The binder covers a patch of arsenate reductase from Oxalobacteraceae made up of one face of a helix, the loop leading into it and a neighbouring strand. This surface offers charged side chains, a few hydrophobic ones and exposed backbone. The binder is a 63-residue minibinder with two helices joined by a loop. The structures and binding effects described here may be plausible, but all are predictions rather than measurements.

Target sequence: MNTDITIYHNPRCTKSREALALLEQYSAQNKLQLHVIDYQKTPLTLAQLQAIQSQLATTVSSMVRDNEAEYAELNLAQADDVALLDAIAAHPKLLQRPIVVYRNRAVIGRPPELVHALFD

Starting binder: MSEEEREILKRVIQRIEVIIESYEIYEKGELEPEEDPESLKNFIIGRIAFLAELIKNFIEEHQ

Each candidate makes one or two substitutions in the current lead, which at first is the starting binder.

## Candidate 1: E30H and L40A

In the binder's loop, E30 grazes target R12, while L40 in the second helix rests on target R17. Once E30H and L40A are introduced, the predicted interaction weakens. No reliable bound arrangement emerges, so contacts cannot explain the loss, and neither substitution can be singled out.

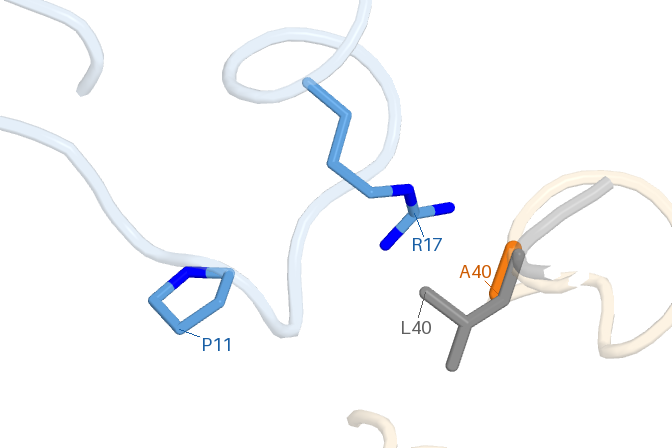
L40A beside target P11 and R17, with the old side chain gray, the new one orange and target residues blue. Dashes in these pictures mark polar contacts in a single prediction; the text goes by what most predictions agree on, which may be fewer bonds.

## Candidate 2: E35K

Binder loop residue E35 hydrogen bonds to the side chain and backbone of target T14 and forms a salt bridge with R17. The model estimates that E35K diminishes binding. The binder cannot be placed with confidence, but a positive charge near target R12 and R17 is plausibly repelled.

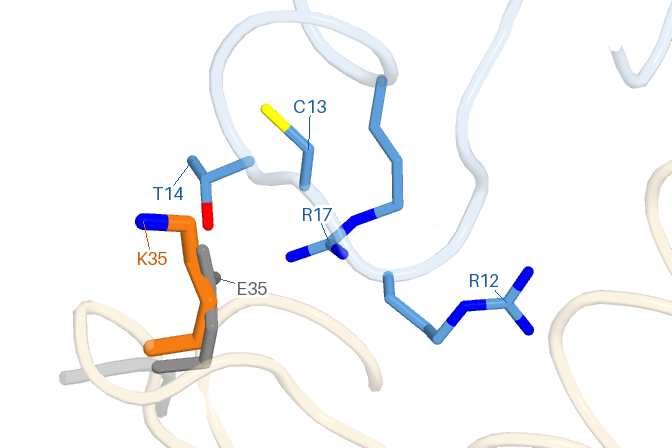
E35K with target R12, C13, T14 and R17.

## Candidate 3: E21H

On the binder's first helix, E21 touches target P11 and pairs with K41, but lies near the like charge of D38. When E21H is modeled, the complex is essentially unaffected. Histidine keeps the packing and hydrogen bonds to D38 and K41, and binder E30 gains a salt bridge to target R12. Relief from repulsion may offset the lost charge pair. The starting binder remains the current lead.

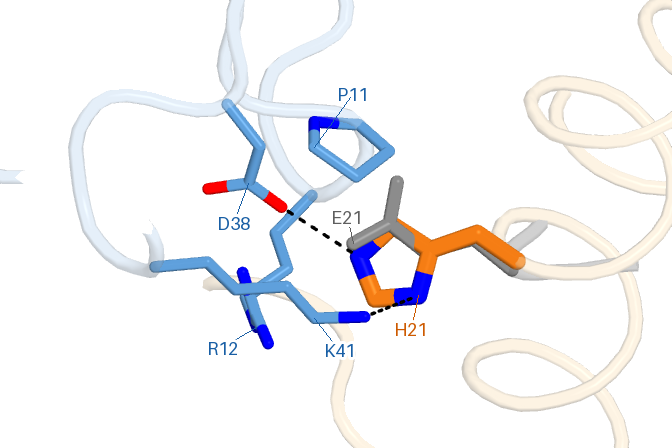
E21H with target P11, R12, D38 and K41.

## Candidate 4: R15T

R15, in the binder's first helix, forms a salt bridge with target E24 and a hydrogen bond to the L34 backbone. From what the model says, R15T likely enhances binding greatly, and it becomes the current lead.

Threonine only brushes E24, but binder Q14 now bonds to the L34 backbone, binder V18 shifts from target V36 to L20, and binder E4 pairs with target K31. Binder E35 loses its salt bridge to target R17. A shorter side chain may let the helix settle more favorably against the target.

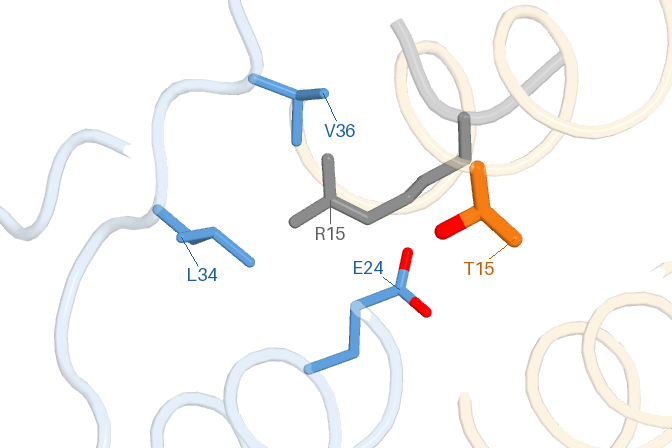
R15T with target E24, L34 and V36.

## Candidate 5: E35H and F43N

Binder E35 now touches target C13 and bonds to T14, while F43 in the second helix lies against target R17. The E35H/F43N variant's affinity is estimated to be far lower than that of the current lead. Its placement is too uncertain to read contacts from. Losing the aromatic cover over R17 may contribute, though the two effects cannot be separated.

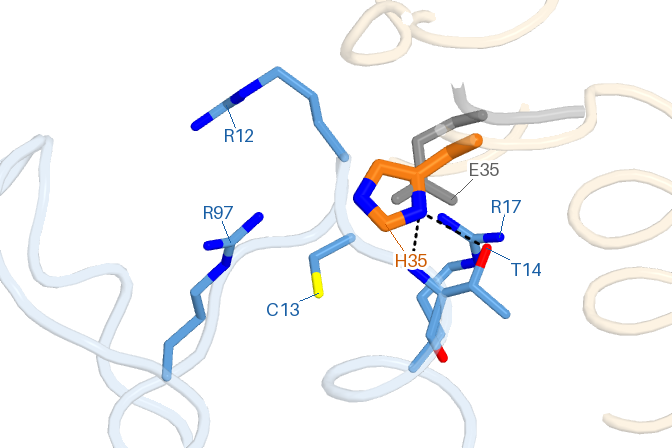
E35H with target R12, C13, T14, R17 and R97.

## Candidate 6: I25E and E32W

I25 in the binder's first helix contacts target P11 and R12. Binder loop residue E32 touches R12, hydrogen bonds to target N10 and pairs with R97. With I25E and E32W in place, the predicted interaction weakens sharply.

E25 keeps both contacts and adds a salt bridge to R12, whereas W32 retains only the R12 packing. The cost may come from the lost polar links, from putting a charge against proline, or both.

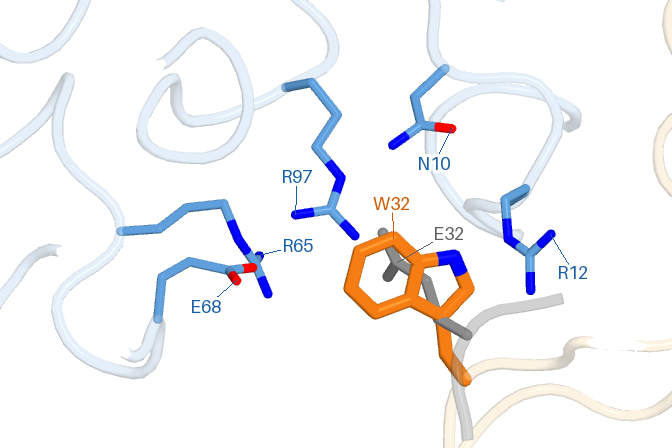
E32W with target N10, R12, R65, E68 and R97.

## Candidate 7: I25H and L54E

Binder I25 sits on target P11 and R12, and L54 in the second helix just reaches target A28. The model estimates that I25H with L54E greatly diminishes binding. H25 adds a hydrogen bond to R12 and E54 stays peripheral, while binder R11 loses its bonds to target S27 and L32. Position 25 may prefer a hydrophobic side chain, although neither polar replacement is tested alone.

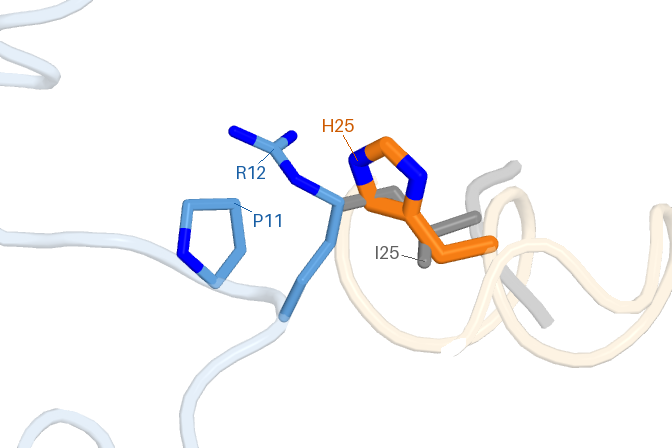
I25H with target P11 and R12.

## Candidate 8: R11H and E35W

R11 in the binder's first helix hydrogen bonds to target S27 and the L32 backbone, while binder E35 holds target C13 and T14. When R11H and E35W are modeled, the complex is about as stable as before, and the pair is not kept.

H11 preserves the L32 bond and lies against target S27 and A28. W35 finds no lasting partner, but binder E32 gains a backbone-to-backbone bond with target R12, which may compensate.

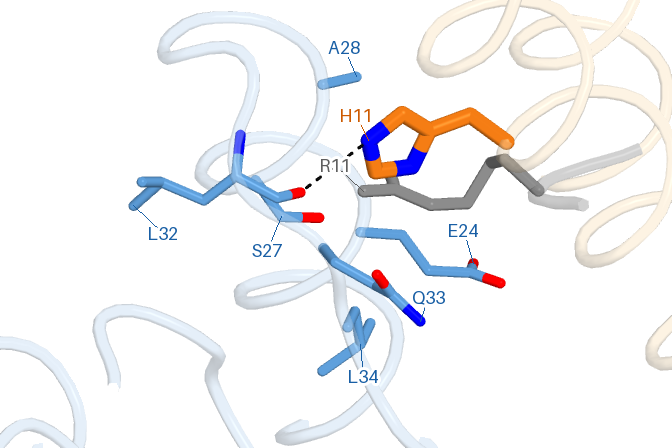
R11H with target E24, S27, A28, L32, Q33 and L34.

## Candidate 9: L40Y

Binder L40 leans on target R17. According to the model, L40Y likely diminishes binding by a wide margin. Tyrosine keeps that contact and bonds to the target P11 backbone, but binder Q14 loses target V36 and binder L31 loses target R12. The larger ring may push the binder out of its fit.

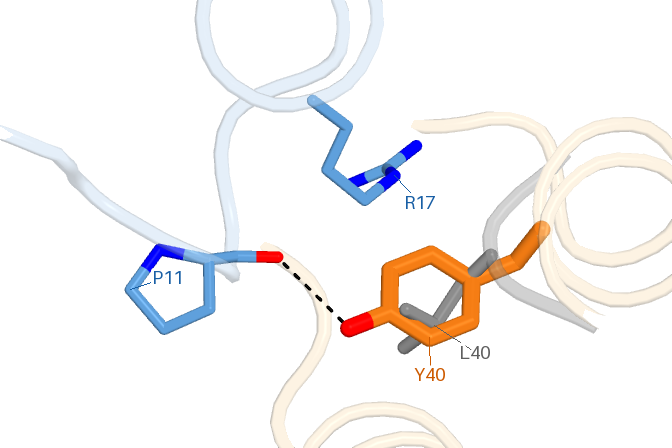
L40Y with target P11 and R17.

## Candidate 10: E21S and R47K

Binder E21 touches target P11 and D38 and pairs with K41. R47, in the binder's second helix, lies across target A21 and E24 and forms a salt bridge with the latter. The E21S/R47K variant's affinity is estimated to be far below that of the current lead.

Serine scarcely reaches P11 or K41, and lysine keeps the E24 bridge but loses A21. Both side chains may cover too little of the target, though their shares of the loss are unknown.

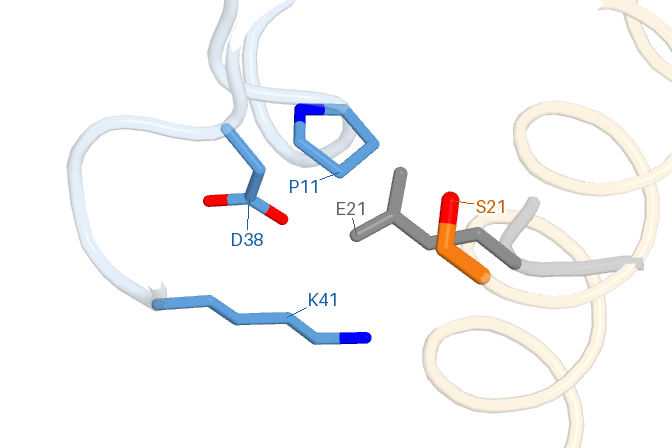
E21S with target P11, D38 and K41.

## Candidate 11: E35G and F43Q

Binder E35 engages target C13 and T14, and binder F43 covers target R17. Once E35G and F43Q are introduced, the computed interaction weakens. Glycine gives up the T14 hydrogen bonds, while glutamine touches R17 and bonds to it. That bond may be a poor exchange for an aromatic face, and glycine may also loosen the loop.

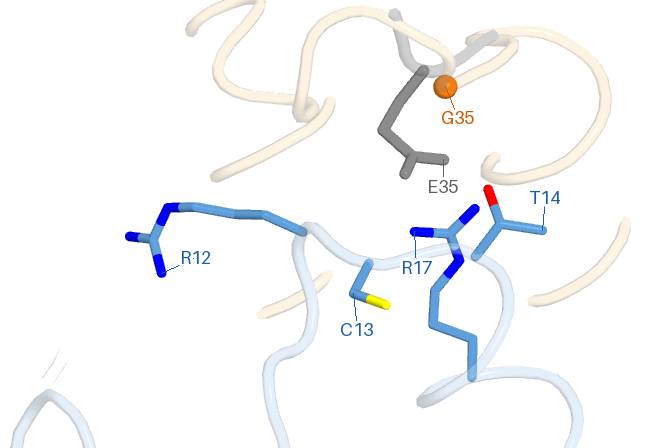
E35G with target R12, C13, T14 and R17.

## Candidate 12: R11Y

Binder R11 bonds to target S27 and the L32 backbone. The model estimates that R11Y strongly diminishes binding. Tyrosine still bonds to S27 and touches target L34, but the L32 bond is gone. Histidine keeps that bond in the tolerated candidate 8, which suggests that the backbone link matters more than a positive charge.

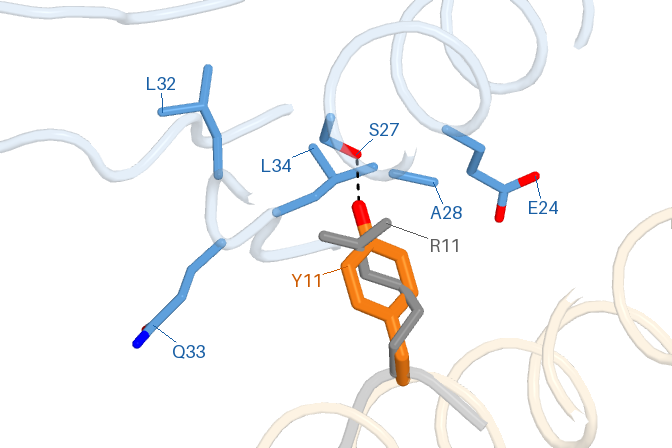
R11Y with target E24, S27, A28, L32, Q33 and L34.

## Candidate 13: I8F and G46E

Neither I8 in the binder's first helix nor G46 in its second has a persistent target contact. When I8F and G46E are modeled, the complex is stabilized, and both join R15T in the current lead.

The new residues make no lasting contact either, so there is no direct explanation. Elsewhere, binder R11 gains a bond to the target E24 backbone, and binder Q14 and V18 gain packing on target H35 and V36. Replacing glycine may steady the helix, but neither substitution is isolated.

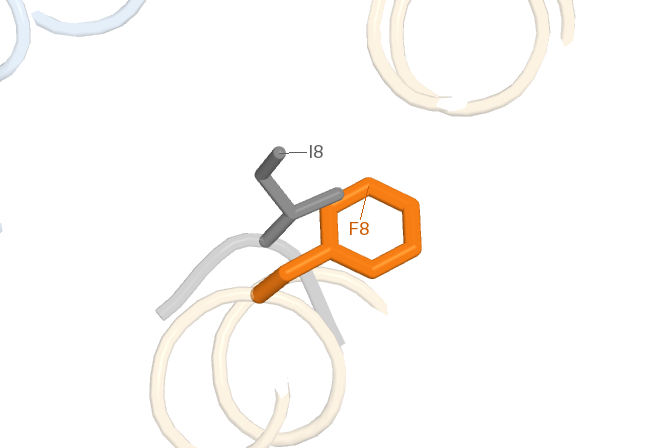
I8F, with no target residue near enough to be drawn.

## Candidate 14: S2T

S2, at the binder's N terminus, has no regular contact with the target. From what the model says, S2T likely has no effect on binding. Threonine is equally unengaged, probably explaining the indifference, and it is not carried forward.

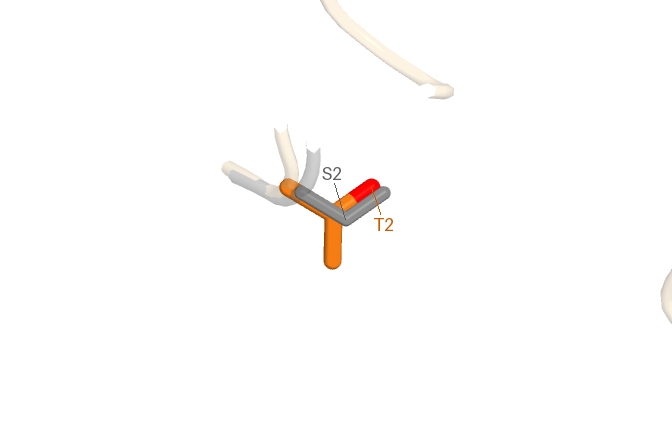
S2T, with no target residue near enough to be drawn.

## Candidate 15: E35D and F43Q

Binder E35 touches target C13 and bonds to T14, while binder F43 rests on target R17. The E35D/F43Q variant's affinity is estimated to be lower than that of the current lead. Aspartate keeps the T14 bonds but loses C13, and glutamine again bonds to R17. A loss despite intact T14 bonds hints that the aromatic ring matters, though the shorter acid could also be responsible.

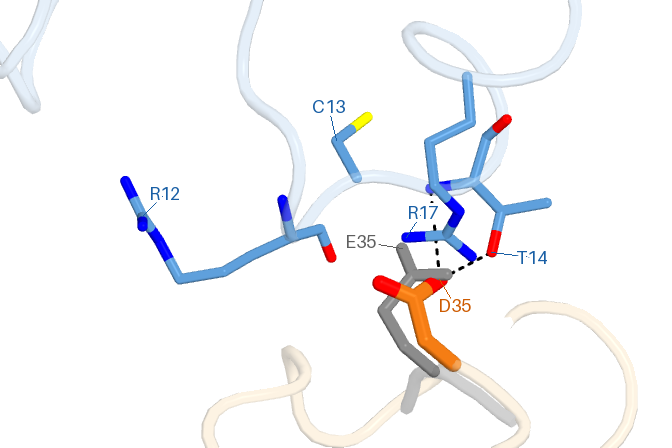
E35D with target R12, C13, T14 and R17.

## Candidate 16: R11A and E35V

Binder R11 bonds to target S27 and the backbones of E24 and L32, and binder E35 bonds to target T14. With R11A and E35V introduced, the predicted interaction weakens. Alanine loses hold of the target, and valine only skims target R12, T14 and R17. Neither side chain can hydrogen bond, so the pair probably loosens two separate attachment points.

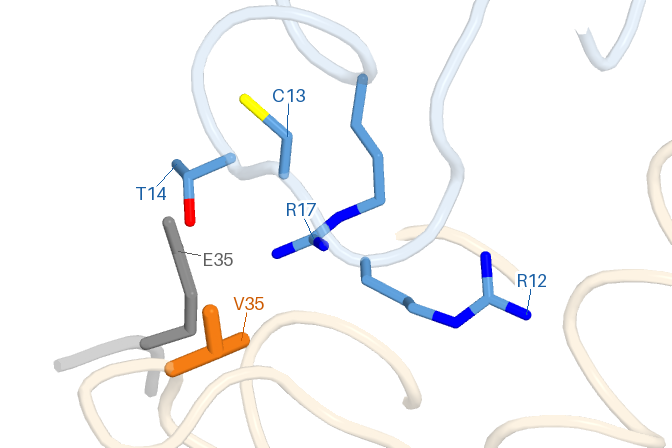
E35V with target R12, C13, T14 and R17.

## Candidate 17: Q14T and T15V

In the binder's first helix, Q14 bonds to the backbones of target L34 and V36 and lies against H35 and V36, while binder T15 brushes target E24. The model estimates that Q14T with T15V boosts binding, and the pair is kept.

Both new residues touch the target only lightly, T14 at L34 and V36, and V15 at E24. Binder E7 gains a backbone hydrogen bond to target Q33, and binder R11 moves from target E24 and the S27 side chain to the S27 backbone and A28. These contacts do not clearly explain the gain, though compact side chains may ease the helix's fit.

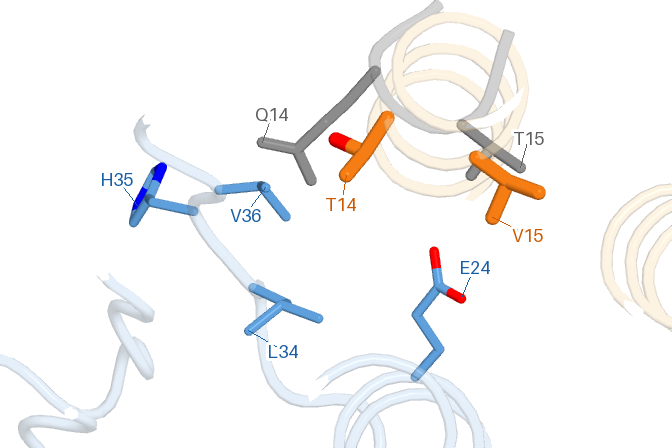
Q14T and T15V with target E24, L34, H35 and V36.

## The resulting design

Candidate 17 is the best design overall, predicted to bind far better than the starting binder. It carries I8F, Q14T, R15V (by way of R15T) and G46E, and its interface is modeled with confidence.

Final binder: MSEEEREFLKRVITVIEVIIESYEIYEKGELEPEEDPESLKNFIIERIAFLAELIKNFIEEHQ

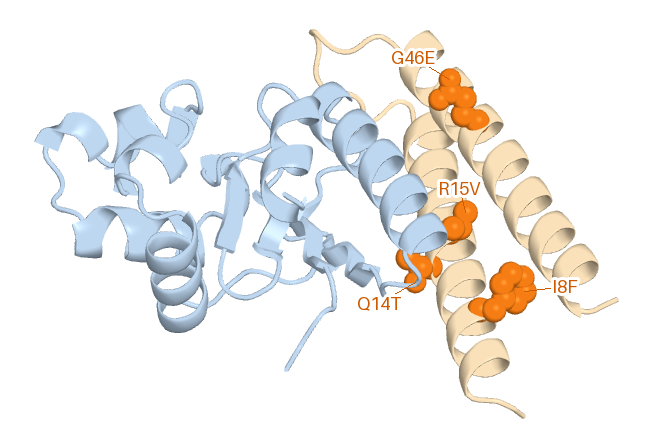
The whole final complex, with the target pale blue, the binder pale orange and side chains that differ from the start as orange spheres.

## What this target wants

Along the binder's first helix, the predictions favor a compact residue at 15, the clearest single gain even though it costs a salt bridge. They also favor a side chain at 11 that can bond to the target L32 backbone, as arginine does. Hydrophobic V18 meets target L20 and V36, and I25 meets target P11 and R12. Position 21 appears to need a polar residue long enough to reach target K41, either glutamate or histidine. Binder T14 with V15, and F8 with E46, are supported only as pairs.

In the binder's loop, E30 and L31 engage target R12, and E35 bonds to target T14, although tryptophan at 35 is tolerated alongside R11H. On the second helix, the predictions favor keeping leucine at 40 and an aromatic ring at 43 against target R17, with R47 and F50 at target E24.

They argue against arginine at 15, lysine at 35 and tyrosine at 11 or 40, and, from paired substitutions only, against polar residues at 25 and 43. An added hydrogen bond or salt bridge is not enough to improve predicted binding here, and the fit of the side chain appears to count for more.